# Tuning a minibinder against ArdR

The target is the antirestriction protein ArdR from the Pseudomonas syringae group: MQQLIEALRSTAAKWRAGNLEYREGVVLIWQGAVYGWKDSLRDPSDENPGVYAVNETDHIFIAEGGDECNGAKCWVAAVLDNK

The starting design is a 94-residue minibinder: GSSSRKIRPISLRPYRKYKGVRKVYVEGDEEVLEEAIKEMFELAKEFGVKLLSFSKKGDSVNFYFGDEDKEYSEEDLERLKALVKKYRKLVKSR

The site on ArdR includes a strand running from Val34 to Lys38, a neighboring patch around Glu21 and Tyr22, and a largely acidic stretch from Asp39 to Glu47. The binder meets it with its third strand, its first helix and nearby loops. All structures and outcomes here are computed, and only experiments could confirm them.

Every mutation is in the binder. Each variant is built from, and compared with, the current lead, meaning the best design so far.

## The first helix and its surroundings

Problem: Binder Phe41, in the first helix, rests against target Glu21 and Tyr22. Would F41G improve predicted binding?

Solution: Yes, an improvement, and this variant becomes the current lead. Gly41 hydrogen-bonds to target Tyr22 through its backbone. Removing the ring probably lets the tyrosine reach the helix itself.

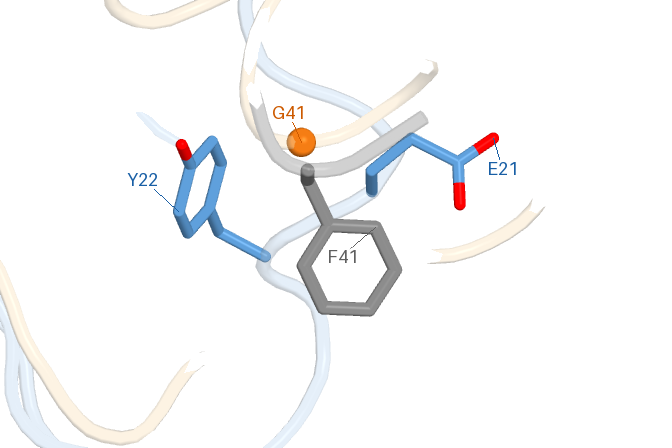
F41G beside target Glu21 and Tyr22, with the old side chain gray, the new one orange and target residues blue. These views use one predicted model apiece and draw its polar contacts as dashes; a bond that most other predictions lack is treated as absent in the text.

Problem: Binder Glu42 grazes target Glu21, while Ser55, in the third strand, grazes target Tyr35 and Gly36. With E42K+S55A, would the modelled grip be firmer?

Solution: No, about as firm as before, so the lead stays. Binder Lys42 and Lys45 now lie against target Glu21, and Ala55 against target Tyr35, with no clear net benefit.

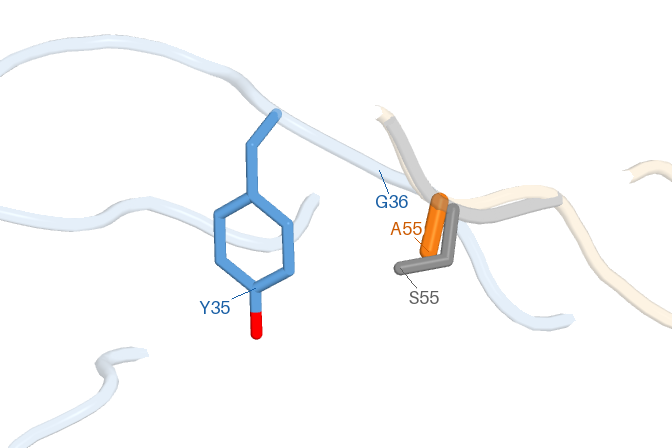
S55A beside target Tyr35 and Gly36.

Problem: Binder Glu68, in a loop, forms a salt bridge with target Arg42 but sits near the like-charged target Asp43. Is E68K deleterious to predicted binding?

Solution: No, it is neutral. Lys68 only brushes the arginine. Losing an attraction and a repulsion together may cancel out.

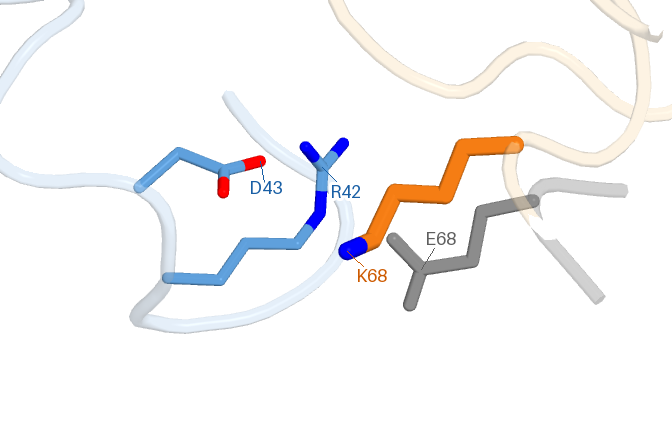
E68K near target Arg42 and Asp43.

Problem: Binder Lys89, in the second helix, has no lasting target contact. Is K89E expected to bind better or worse?

Solution: Neither, about the same. Glu89 also stays clear of the target, which likely explains why reversing the charge matters little.

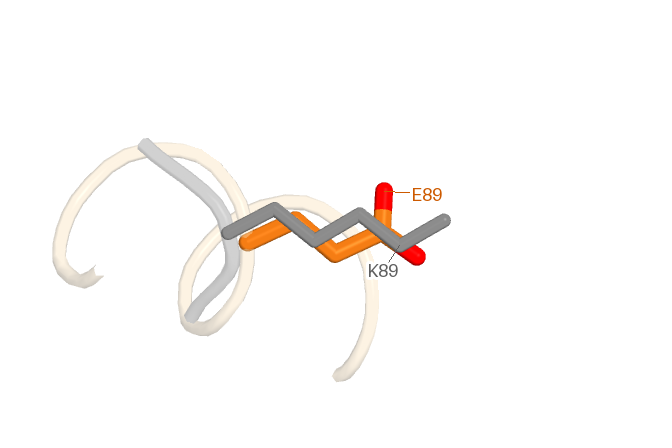
K89E, with no target residue close enough to draw.

Problem: Binder Met40, in the first helix, just reaches target Tyr22. Would M40A be predicted to bind more weakly or more strongly?

Solution: More weakly, and it is set aside. Ala40 still just reaches the tyrosine, but binder Gly41 loses its hydrogen bond there, and binder Glu42 comes near the like-charged target Glu21. Despite small gains elsewhere, the helix appears less well seated, so methionine may help position it.

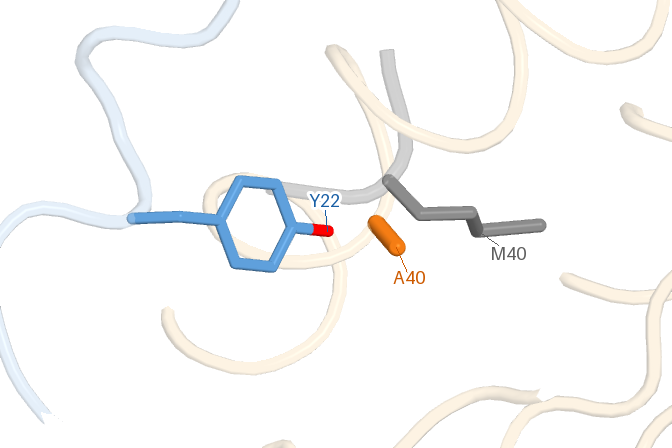
M40A beside target Tyr22.

## The third strand and outlying positions

Problem: Binder Pro9, in the first strand, makes no stable target contact, and Ser55 skims target Tyr35 and Gly36. Would switching to P9K+S55A improve predicted binding?

Solution: Yes, and both mutations join the lead. The contacts do not explain why: Lys9 stays off the target, and Ala55 skims the same residues. Lysine may suit a strand better than proline, but neither mutation is tested alone.

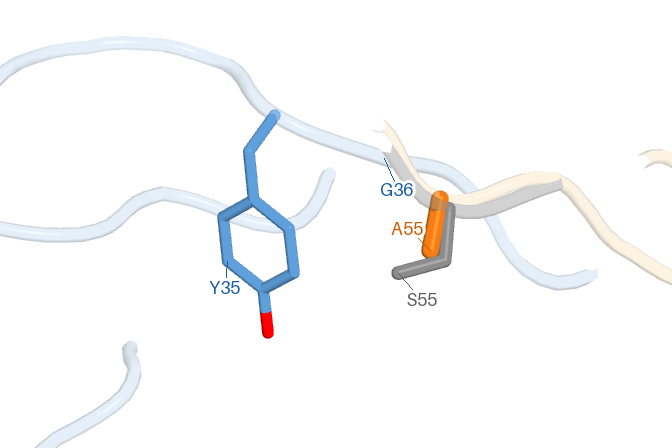
S55A next to target Tyr35 and Gly36.

Problem: Binder Lys85, in the second helix, lacks a steady partner on the target. Would K85E hold on more firmly in the model?

Solution: No, about as firmly. Glu85 finds no partner either, so this seems another position where charge has little influence.

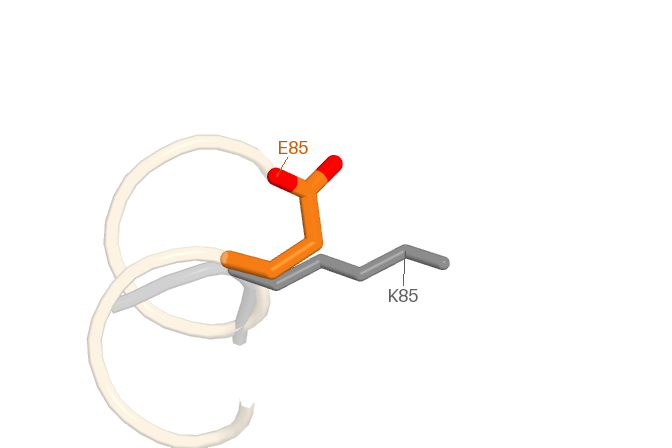
K85E, with no target residue near enough to show.

Problem: Binder Ser53 touches target Lys38, Glu68 pairs with target Arg42 near Asp43, and Asp76 is off the interface. Is S53Y+E68V+D76N expected to harm binding?

Solution: No, it is advantageous, and all three mutations enter the lead. Tyr53 spreads across target Leu28, Lys38, Asp46 and Glu47, and hydrogen-bonds to Glu47. Val68 gives up both the salt bridge and the repulsion, while Asn76 remains out of contact. Binder Lys38 also gains hydrogen bonds to target Asn19 and the Gly18 backbone. A ring covering surface that serine cannot reach is a plausible cause, though the credit is shared.

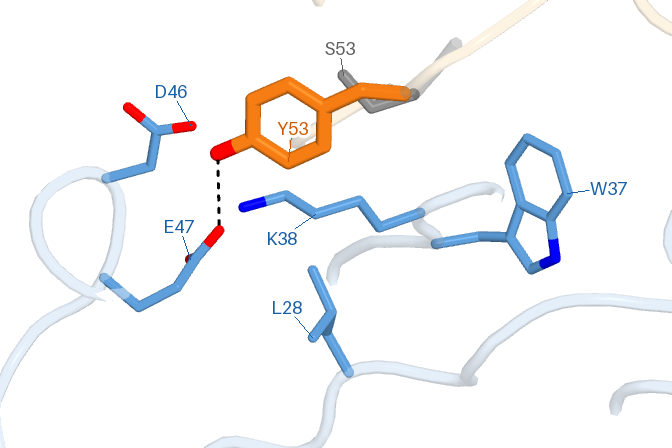
S53Y among target Leu28, Trp37, Lys38, Asp46 and Glu47.

Problem: Binder Tyr18 hydrogen-bonds to target Asp43, Leu52 makes backbone hydrogen bonds with target Asp39 and Arg42, and Val68 brushes that arginine. Is Y18N+L52Y+V68W predicted to bind better or worse?

Solution: Neither, so the lead is unchanged. Tyr52 and Trp68 both lean on target Arg42, but Asn18 loses contact and binder Lys17 loses its salt bridges to target Asp43 and Asp46. The added aromatic packing may offset the missing polar contacts.

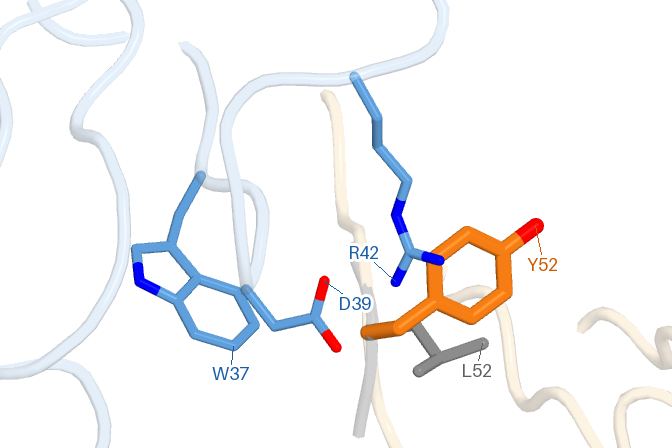
L52Y beside target Trp37, Asp39 and Arg42.

## The helix facing Tyr22

Problem: Binder Gly41 hydrogen-bonds to target Tyr22, Lys50 forms a salt bridge with target Asp39, and Phe63 grazes Tyr22. Would G41Y+K50R+F63E be weaker or stronger in the prediction?

Solution: Far weaker, and it is dropped. No reliable bound arrangement emerges, so there are no new contacts to read. A ring at 41 could crowd the target, and a charge at 63 could disturb the binder's fold, but the three mutations cannot be separated.

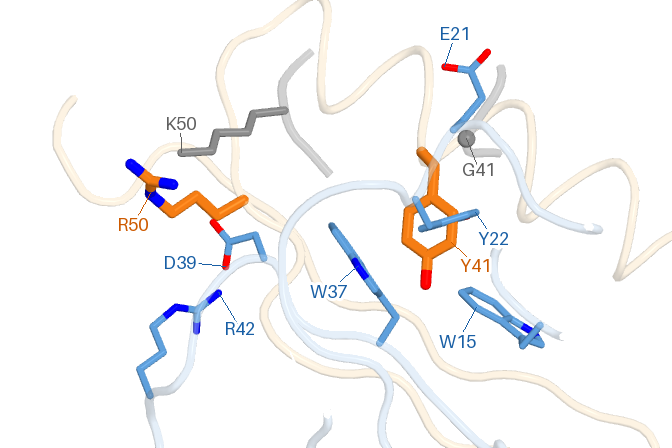
G41Y+K50R laid onto the earlier design's pose, near target Glu21, Tyr22, Asp39 and Arg42.

Problem: Binder Gly41 meets target Tyr22 through its backbone alone. Would replacing the lead with G41K improve predicted binding?

Solution: No, a setback. Lys41 touches target Asn19 and Tyr22 and hydrogen-bonds to Asn19, and new polar contacts appear elsewhere. However, the backbone hydrogen bonds from binder positions 37 and 41 to Tyr22 vanish. Together with the phenylalanine and tyrosine results, this suggests that bulk here obstructs a close fit.

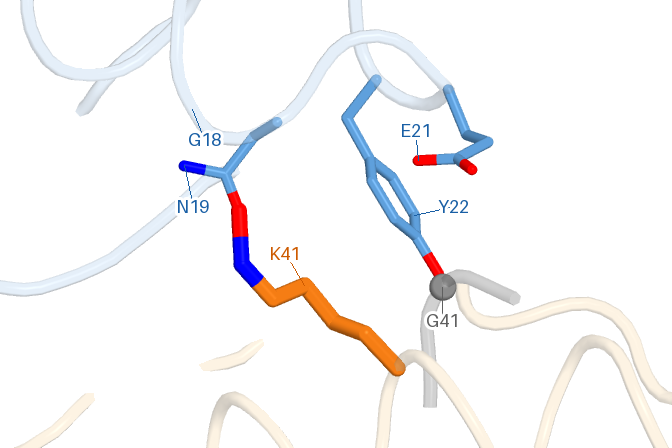
G41K beside target Gly18, Asn19, Glu21 and Tyr22.

## The acidic stretch and the strand pairing

Problem: Binder Lys17 forms salt bridges with target Asp43 and Asp46. Binder Phe54 contacts target Trp15, Tyr22, Gly36 and Trp37, pairing backbones with Trp37. Would K17R+F54W give a firmer computed hold?

Solution: No, a less firm one, so both are left behind. Arg17 keeps the salt bridges and adds a hydrogen bond to target Ser45, while Trp54 also reaches target Tyr35. These gains leave the decline unexplained. Either larger side chain might fit awkwardly, and binder Glu42 does move near the like-charged target Glu21.

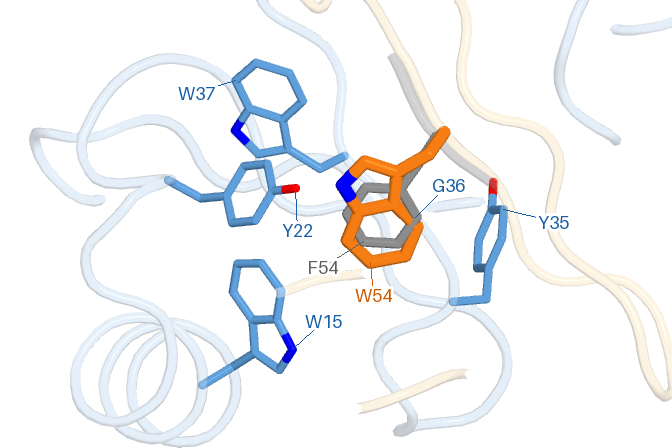
F54W among target Trp15, Tyr22, Tyr35, Gly36 and Trp37.

Problem: Binder Lys17, in a loop, pairs with both target Asp43 and Asp46. Is K17H deleterious to predicted binding?

Solution: Yes, deleterious. His17 makes only glancing contact with Asp43. Being shorter and mostly uncharged, histidine is probably a poor partner for two aspartates.

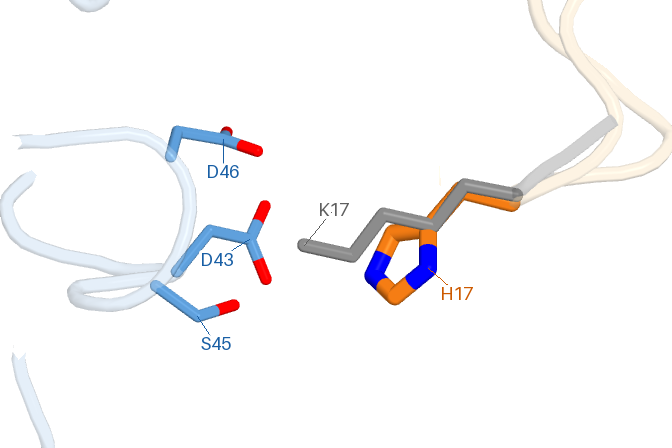
K17H near target Asp43, Ser45 and Asp46.

Problem: In the current lead, binder Ala55 rests against target Tyr35. Should we expect A55N to bind better or worse?

Solution: Neither, and alanine stays. Asn55 keeps that contact, although binder Lys38 loses its hydrogen bonds and binder Lys56 stops leaning on the tyrosine. The position seems to have room for a polar group.

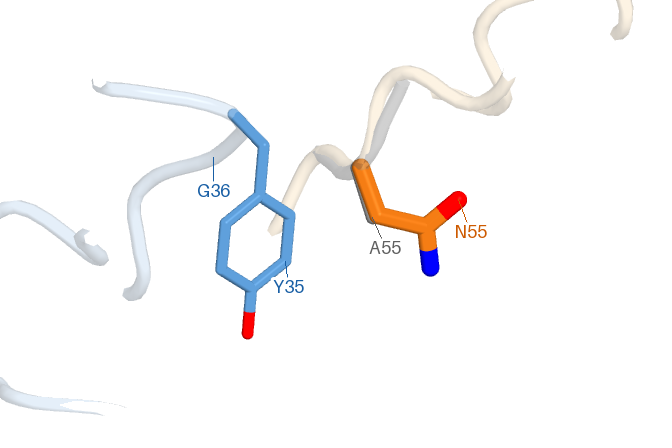
A55N beside target Tyr35 and Gly36.

Problem: Binder Phe54 nestles among target Trp15, Tyr22, Gly36 and Trp37. Would F54L bind more weakly or more strongly in the model?

Solution: Probably neither, so phenylalanine remains. Leu54 loses target Trp15 but keeps the other contacts and the backbone pairing with Trp37. A medium-sized hydrophobic side chain appears sufficient.

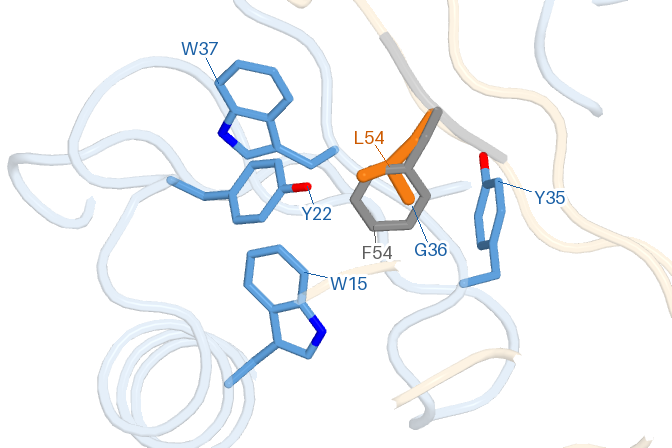
F54L among target Trp15, Tyr22, Tyr35, Gly36 and Trp37.

Problem: Binder Tyr15 brushes target Asp46, and Tyr53 covers target Leu28, Lys38, Asp46 and Glu47. Would adopting Y15P+Y53S improve predicted binding?

Solution: No, a setback. Pro15 is out of contact, and Ser53 touches only target Lys38, losing the hydrogen bond to Glu47. This supports a role for Tyr53, although proline might also distort its loop.

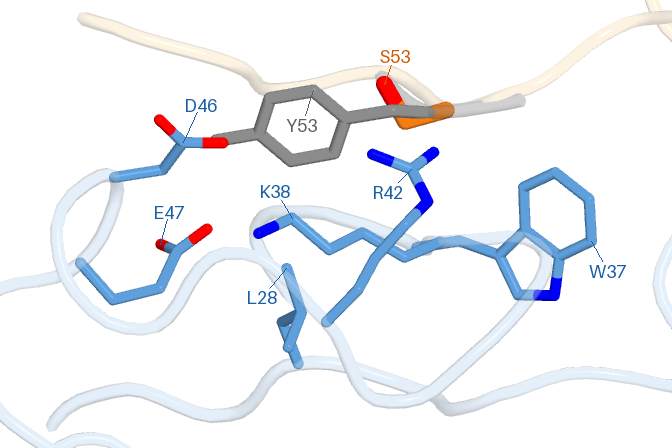
Y53S near target Leu28, Lys38, Asp46 and Glu47.

Problem: Binder Lys17 bridges target Asp43 and Asp46, Leu52 lies along target Asp39, and Phe54 sits by target Trp15 and Trp37. With K17G+L52Q+F54L, would the modelled hold be firmer?

Solution: No, far less firm. The binder shifts, Gly17 loses both salt bridges, and binder Tyr18 leaves target Asp43. Gln52 and Leu54 keep their backbone hydrogen bonds but shed packing. Since F54L alone is neutral, the cause likely lies in the other two mutations or in the combination.

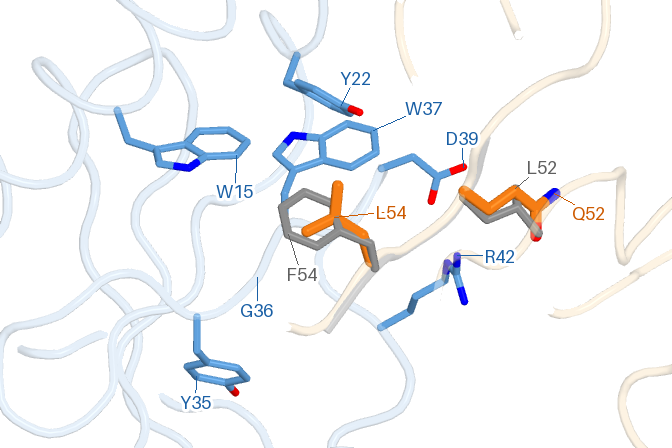
L52Q+F54L beside target Trp15, Tyr22, Trp37, Asp39 and Arg42.

Problem: Binder Ala55 touches target Tyr35. Is A55I expected to be deleterious to binding?

Solution: No, it is neutral and is not kept. Ile55 holds the same contact, and binder Lys38 and Lys56 change just as they do with asparagine. Extra bulk here seems to buy nothing.

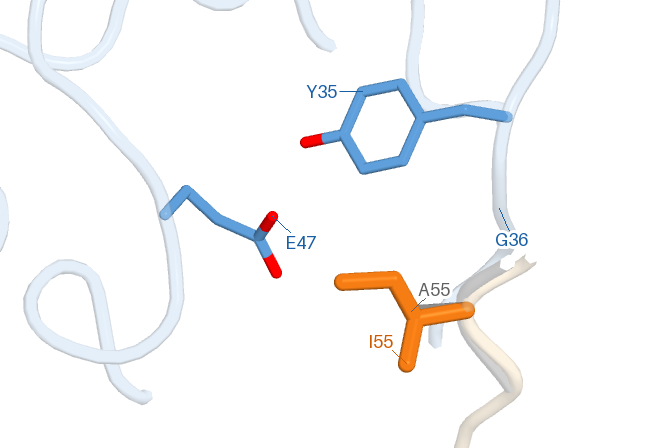
A55I near target Tyr35, Gly36 and Glu47.

## What ArdR asks of a binder

The best design overall carries P9K+F41G+S53Y+S55A+E68V+D76N. It has a confidently modelled interface and is predicted to bind far better than the start.

Its sequence is: GSSSRKIRKISLRPYRKYKGVRKVYVEGDEEVLEEAIKEMGELAKEFGVKLLYFAKKGDSVNFYFGDVDKEYSEENLERLKALVKKYRKLVKSR

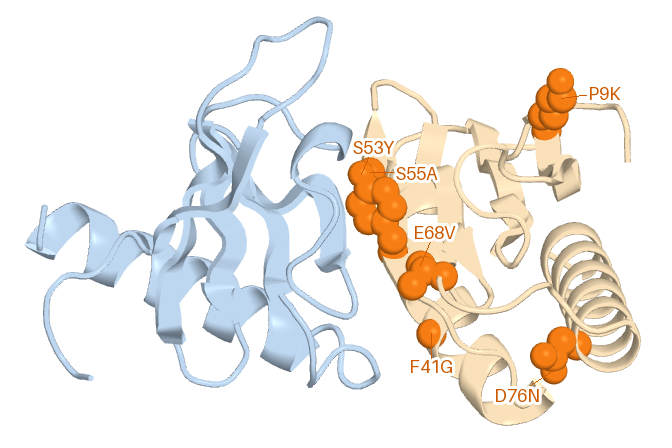
The final complex, with the target pale blue, the binder pale orange and side chains that differ from the start as orange spheres.

The predictions favor a binder strand that pairs, through positions 52, 54 and 56, with the backbone of target Asp39, Trp37 and Tyr35. On that strand they favor tyrosine at 53, reaching toward target Glu47, and phenylalanine or leucine at 54. Position 55 accepts alanine, asparagine or isoleucine.

In the binder's first helix, they favor glycine at 41, leaving the backbone open to target Tyr22, with methionine retained at 40. Facing the acidic stretch, they favor lysine at binder position 17, although one variant loses its salt bridges with little net cost. Binder Tyr18 and Lys50 also meet this stretch, but neither is tested alone. Charge reversals at binder positions 68, 85 and 89 make little predicted difference.

The models argue against bulk at 41, alanine at 40 and histidine at 17, and against assuming that more contacts mean a better binder.